The target is thioredoxin-dependent peroxiredoxin from Syntrophus gentianae.

Target sequence: MNKLKTGDQAPGFALADPFGKTITLDEFKGRKLLLYFYPKAGTSGCTRQTEAVRDAMIKLQENGVDAVGISPDSPAAQKKFSDKLQLTFPLLSDADHTVADAYGVWGEKALYGKKYFGIVRSAFLIGEDGRILAAWYKVSPGDTVPKALGILGIA

Starting minibinder: SIREEIRRDGERLLEEVFRERGVSRERREKYIRAFVRVALRARRTYGNYPEAARRFGKLLVADIRRR

The predicted pose of the binder on its target:
């Protein structure tokens, strides 16, 4: 799947949350959604990114924005991550990277001189109608929230 | 109704900090509506509504105290 751009229909998903409940994109219909992908629960970058979203939840909710994180981690690993950070939004398990493929965020990476396939840290702001308002591929942990707020015109 | 129950839960959780900080009636309503919205979302998007709502309530208490 090629990269998504503003105006594209956001690919649907049906993924397990930390408690085994299936969560779909349609559950967020009527509100904006900050959807972000992270490579692996519990790592430093993923922790920083997720903490930033958590700390912004009041501002996001005040502005009609829900939040969801997606990674290949199991529901159990996501639960441990969620409990550690005391999250107020769901972390979803995309174990076979099918949703990541649809969003164009599964790709070749290089780490310590070796190439492998995995999640490219990315974020999307999805409108109330399910269309992409903005897409950020290779987003830094610290940029995820500011970029979303910038699109919304929020300081 | 479940919405009314959630609203009462939010009022109960935030009552002390609202009095402590002298929060205006208008601002109290804004915080309560935020709590209800998140708790209702948690029922739809989490397998454990009480935990998600409690965590958000703690965020709201901390936010009110910082003001």
């Amino acid at each position: 799947m090629n990269k998504l751009k503003t105006g594209d229909q956001a690919p649907g998903f049906a993924l397990a949350d930390p408690f085994g409940k299936t969560i779909t994109l349609d559950e967020f219909k009527g509100r904006k959604l900050l959807l972000y992908f992270y490579p692996k629960a519990g790592t430093s970058g993923c922790t920083r990114q997720t903490e930033a979203v958590r700390d912004a939840m009041i501002k996001l909710q005040e502005n009609g924005v829900d939040a969801v994180g997606i990674s290949p981690d199991s529901p159990a690993a996501q639960k441990k991550f969620s409990d550690k950070l005391q999250l107020t939004f769901p972390l979803l398990s995309d174990a076979d990277h099918t949703v990541a493929d649809a969003y164009g965020v599964w790709g070749e990476k290089a780490l310590y001189g070796k190439k492998y396939f995995g999640i490219v840290r990315s974020a999307f702001l999805i409108g109330e109608d399910g269309r992409i308002l903005a897409a950020w591929y290779k987003v830094s942990p610290g940029d995820t929230v500011p970029k979303a707020l910038g699109i919304l015109g929020i300081a | 109704s479940i919405r009314e129950e959630i609203r009462r839960d939010g009022e109960r959780l935030l009552e002390e900090v609202f009095r402590e900080r002298g929060v205006s009636r208008e601002r109290r309503e804004k915080y309560i509506r935020a709590f209800v919205r998140v708790a209702l979302r948690a029922r739809r998007t989490y397998g454990n509504y009480p935990e998600a709502a409690r965590r958000f309530g703690k965020l709201l208490v901390a936010d009110i105290r910082r003001r």

All structures and binding effects here are computed, not measured, and may be mistaken.

## Round 1

Problem: What do R37E in the binder's helix 2 and F56E in helix 3 do?

Solution: Predicted binding is far weaker, so the starting design remains the template, the best so far. R37 contacts target R31 and Q61, while F56 rests against target M57, I58, Q61 and T88. The variant has no reliable pose, perhaps because glutamate suits that largely nonpolar patch poorly.

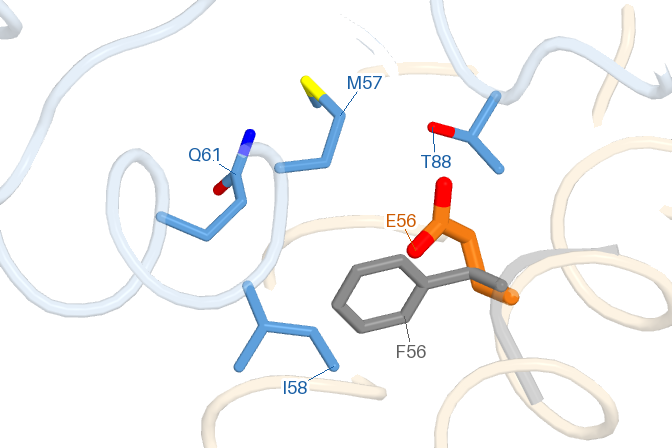
F56E on the earlier pose, by target M57, I58, Q61 and T88, with the old side chain gray, the new orange and target residues blue. Only one of the repeated predictions is pictured each time, with dashes for its possible hydrogen bonds; a bond that most other predictions lack is treated as absent in the text.

## Round 2

Problem: How does R41E in helix 2 fare with G47D in the following loop?

Solution: The pair is predicted to bind much worse and is dropped. R41 forms a salt bridge with target D66, and G47's backbone hydrogen-bonds to target D17. No dependable pose emerges; either new acid might repel its aspartate neighbor.

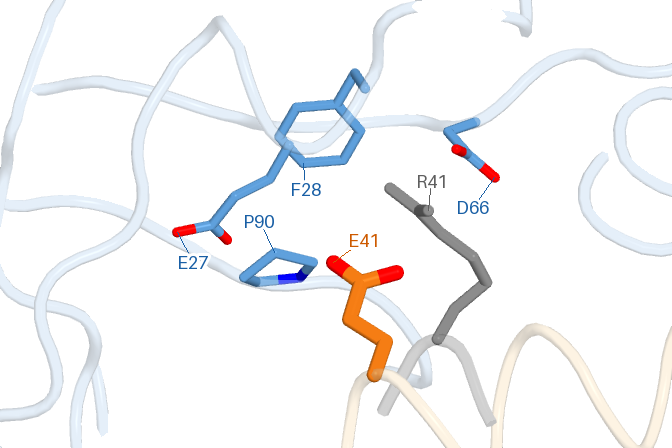
R41E near target E27, F28, D66 and P90.

## Round 3

Problem: What follows from K30R and A39M in helix 2, plus A52M in helix 3?

Solution: Predicted binding is stronger, and all three enter the template. Position 30 still touches target E62, and 39 has no lasting contact. Where A52 grazed target T88, methionine reaches target F19, T88, F89 and P90. This nonpolar packing plausibly helps, though no substitution is tested alone.

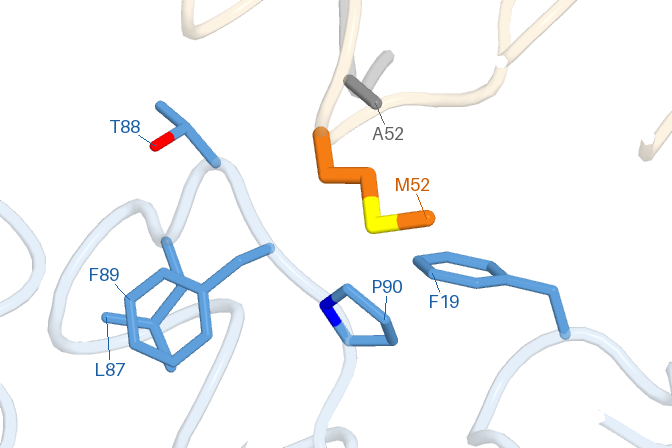
A52M beside target F19, T88, F89 and P90.

## Round 4

Problem: What does F56P do in helix 3?

Solution: It is predicted to bind worse and is set aside. Phenylalanine's broad contact shrinks to a brush with target I58, and the binder sits differently. Proline offers less surface and may also distort the helix.

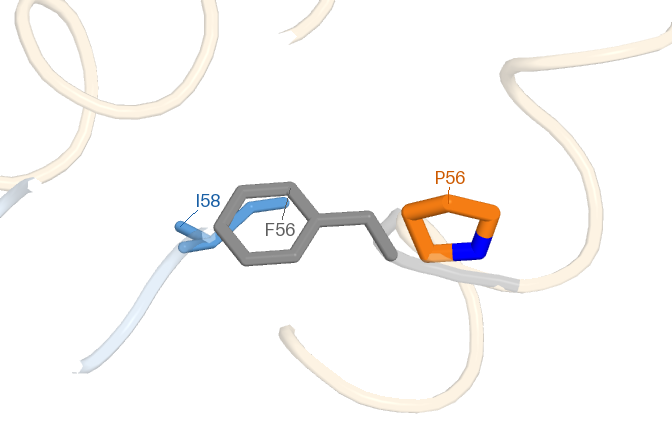
F56P near target I58, with the old binder laid onto the new pose.

## Round 5

Problem: What about R30K in helix 2 with L59F and D63E in helix 3?

Solution: Predicted binding is about the same, so the template stands. The pose shifts, and F59 keeps leucine's contact with target I58 while adding target D55. Positions 30 and 63 release target E62 and I58, respectively, so gains and losses may cancel.

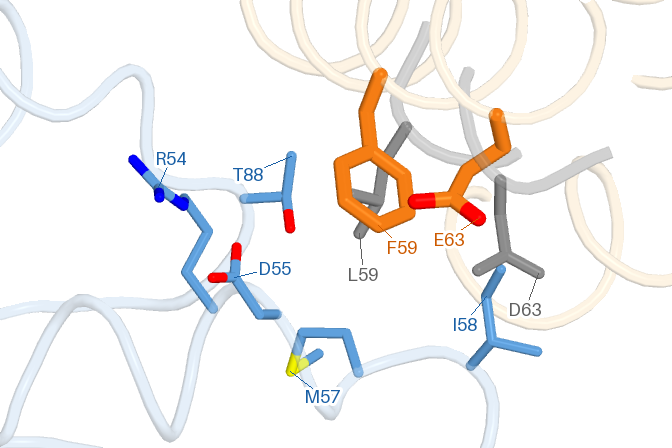
L59F and D63E near target R54, D55, M57 and I58.

## Round 6

Problem: How do V38I in helix 2 and R55G and F56L in helix 3 fare?

Solution: This variant is predicted to bind far worse and is discarded. V38 touches target Q61, while R55 forms a salt bridge with target D83 and hydrogen bonds with target S82 and L87. Losing that network and F56's ring could explain why no convincing pose appears.

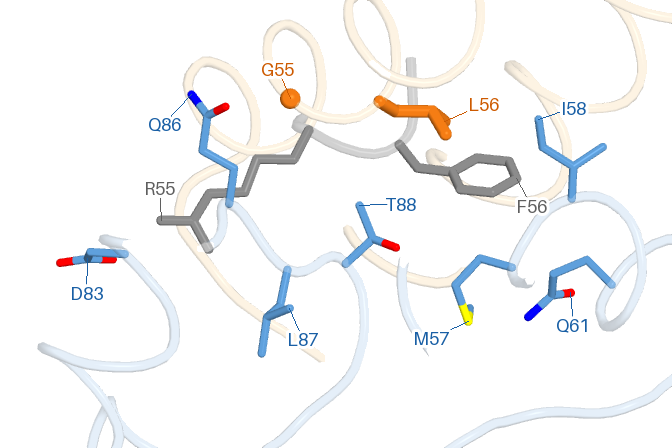
R55G and F56L by target I58, Q61, D83, Q86 and T88.

## Round 7

Problem: What happens with L59I in helix 3?

Solution: Predicted binding is weaker, and leucine stays. Isoleucine retains target I58 and adds target R54, but binder Y46 loses its hydrogen bond to target D17. Branching near the backbone may fit this helical position poorly, though the contacts leave the cause unclear.

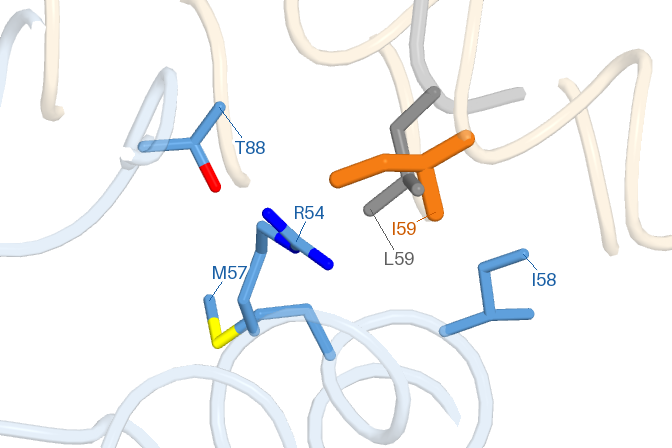
L59I beside target R54, M57 and I58.

## Round 8

Problem: What comes of E51K and R55H, both in helix 3?

Solution: Much weaker binding is predicted, with no reliable pose, and neither is kept. E51K removes a like charge near target D83, which might help. However, the shorter, mostly neutral histidine probably cannot replace R55's salt bridge to that residue.

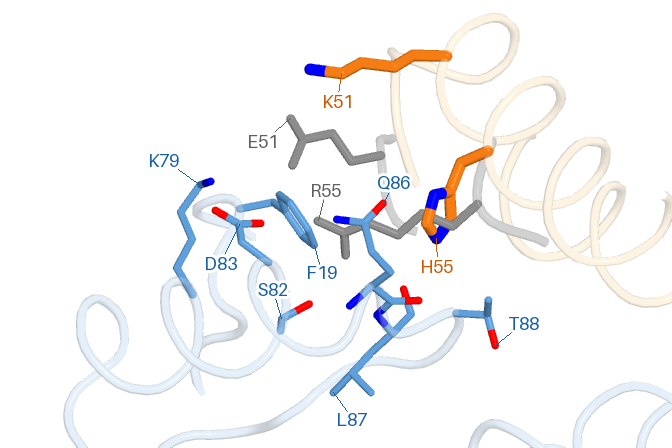
R55H and E51K on the earlier pose, near target K79, S82, D83 and Q86.

## Round 9

Problem: How does A34V in helix 2 fare with P50A in helix 3?

Solution: The pair is predicted to bind better and joins the template. A34 only skims target Q61 and E62, whereas valine sits against target I58 and E62. Position 50 has no steady contact either way. Fuller packing or a more regular helix could be responsible.

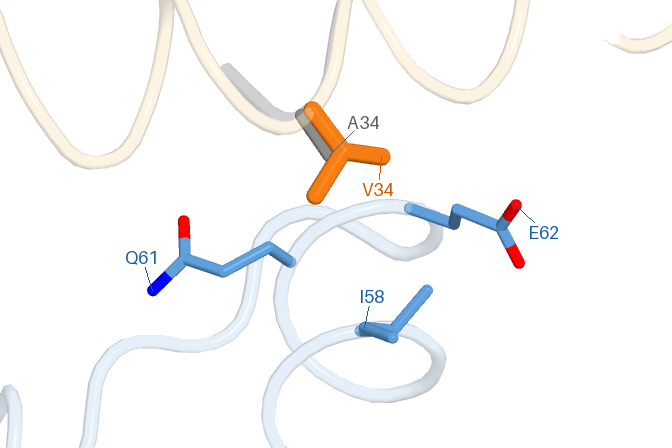
A34V beside target I58, Q61 and E62.

## Round 10

Problem: What does R55Y do in helix 3?

Solution: Predicted binding is far weaker, so arginine stays. The pose shifts, and tyrosine hydrogen-bonds to target R54 and D55, abandoning target S82, D83 and L87. These neutral bonds apparently cannot replace arginine's charged network.

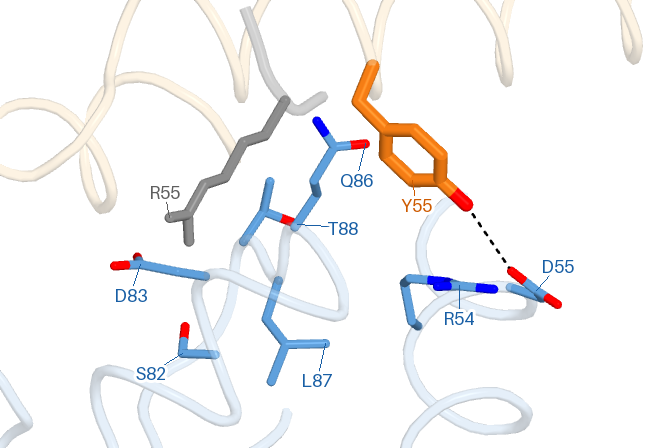
R55Y among target R54, D55, S82, D83 and Q86.

## Round 11

Problem: What is the effect of G57K in helix 3?

Solution: It is predicted to bind better and is carried forward. Neither residue steadily touches the target, although binder Y46 regains its hydrogen bond to target D17 as other contacts rearrange. Lysine favors helices more than glycine does, so the benefit may be indirect.

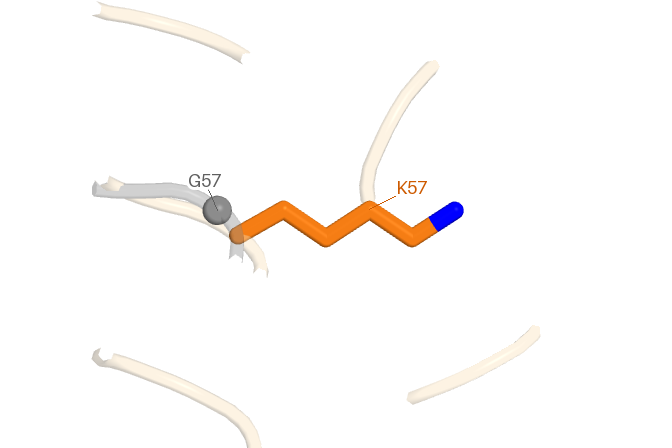
G57K, with no target residue close enough to draw.

## Round 12

Problem: What does R43Y do in helix 2?

Solution: Stronger binding is predicted, and the template takes the tyrosine. Neither residue holds a target contact here. Elsewhere, binder R37, M52 and F56 gain contacts with target Q61, F19 and T88, respectively, while others fade. Why tyrosine helps is unclear.

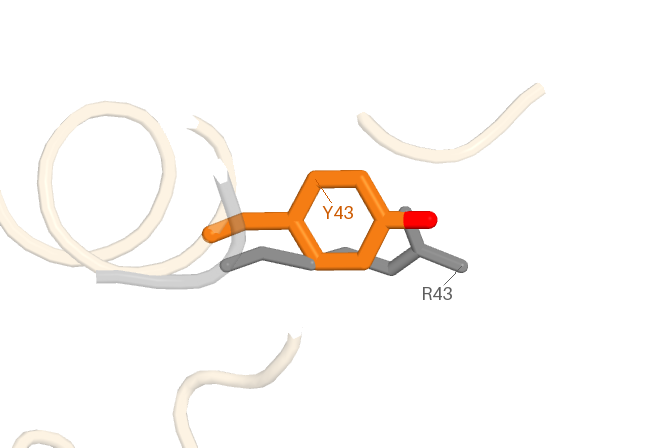
R43Y, with no target residue near enough to show.

## Round 13

Problem: How does L59Q in helix 3 fare?

Solution: Predicted binding barely changes, and the template keeps leucine. Glutamine trades packing against target I58 for a hydrogen bond to target R54's backbone, apparently an even exchange.

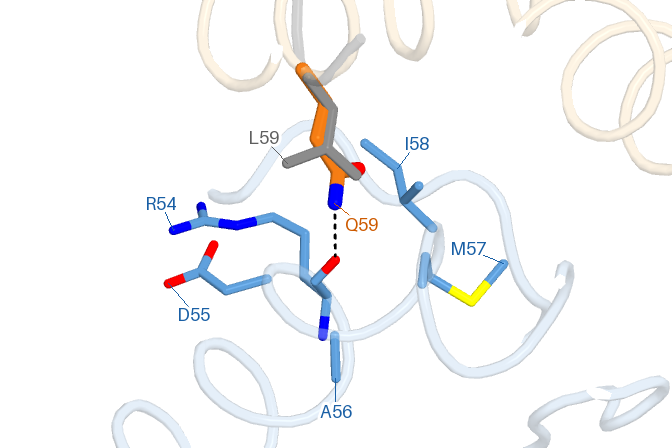
L59Q near target R54, D55 and I58.

## Round 14

Problem: What follows from V34Y and R41Y in helix 2, with F56E in helix 3?

Solution: The trio is predicted to bind far worse and is dropped, with no trustworthy pose. Tyrosine might crowd V34's place against target Q61 and E62, and cannot form R41's salt bridge to target D66. F56E again puts charge by target I58. Any of them could contribute.

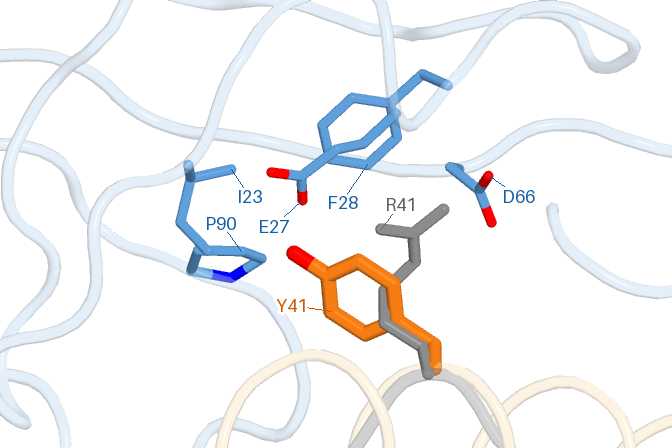
R41Y on the earlier pose, near target E27, F28 and D66.

## Round 15

Problem: What about Y46W in helix 2 with D63E in helix 3?

Solution: Predicted binding is much weaker, and neither is retained. Y46 hydrogen-bonds to target D17 and nestles against target F19 and K21, whereas the bulkier tryptophan makes no lasting contact. Position 63 still touches target I58, making Y46W the likelier cause.

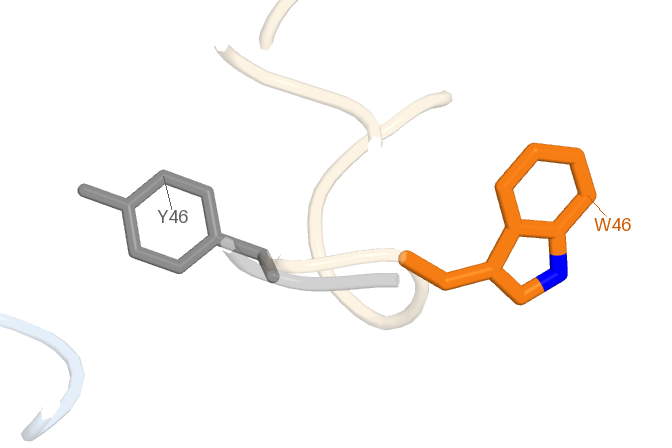
Y46W, with the old binder laid onto the new pose and no target residue close enough to draw.

## Round 16

Problem: What does R55N do in helix 3?

Solution: It is predicted to bind worse, leaving the template unchanged. Asparagine preserves contact with target Q86 and the hydrogen bond to target L87's backbone, but loses target S82 and D83. It probably lacks the necessary reach and charge.

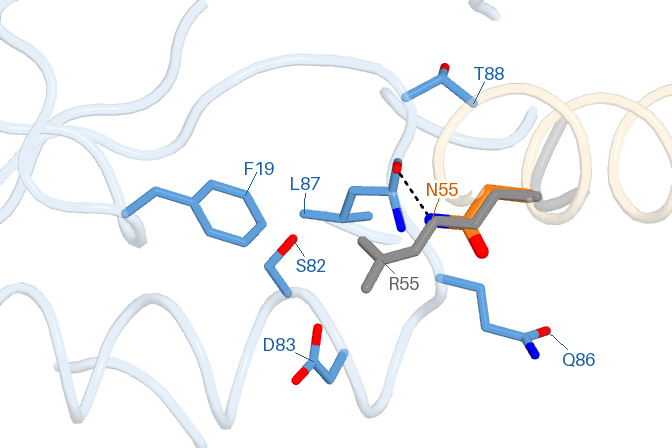
R55N near target S82, D83, Q86 and L87.

## What the target wants

The round 12 design is the best overall and is predicted to bind far better than the start. It carries K30R, A34V, A39M, R43Y, P50A, A52M and G57K.

Final sequence: SIREEIRRDGERLLEEVFRERGVSRERRERYIRVFVRVMLRAYRTYGNYAEMARRFKKLLVADIRRR

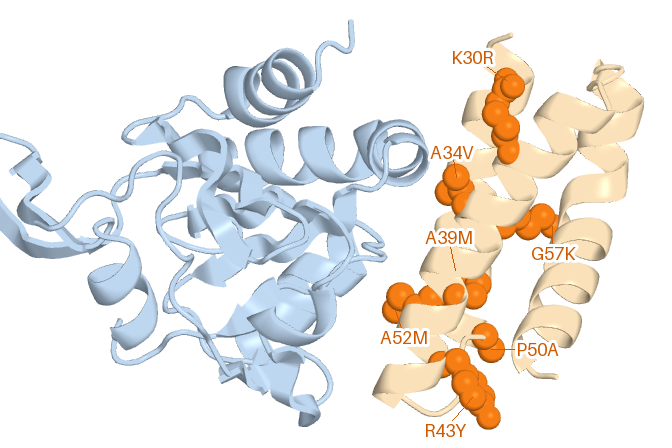
The final complex, with the target pale blue, the binder pale orange and side chains that differ from the start as orange spheres.

The predictions favor arginine at binder position 55, reaching target S82, D83 and L87, and phenylalanine at 56, against target I58 and T88. With support only from combined substitutions, they also favor R41 by target D66, Y46 by target D17 and F19, M52 against target F19 and T88, and V34 by target Q61 and E62. Position 59 accepts leucine or glutamine, while K57 and Y43 appear to help indirectly.

The predictions argue against replacing R55 or placing proline at 56 or isoleucine at 59. Less certainly, they disfavor acids at 41 and 56 and tryptophan at 46.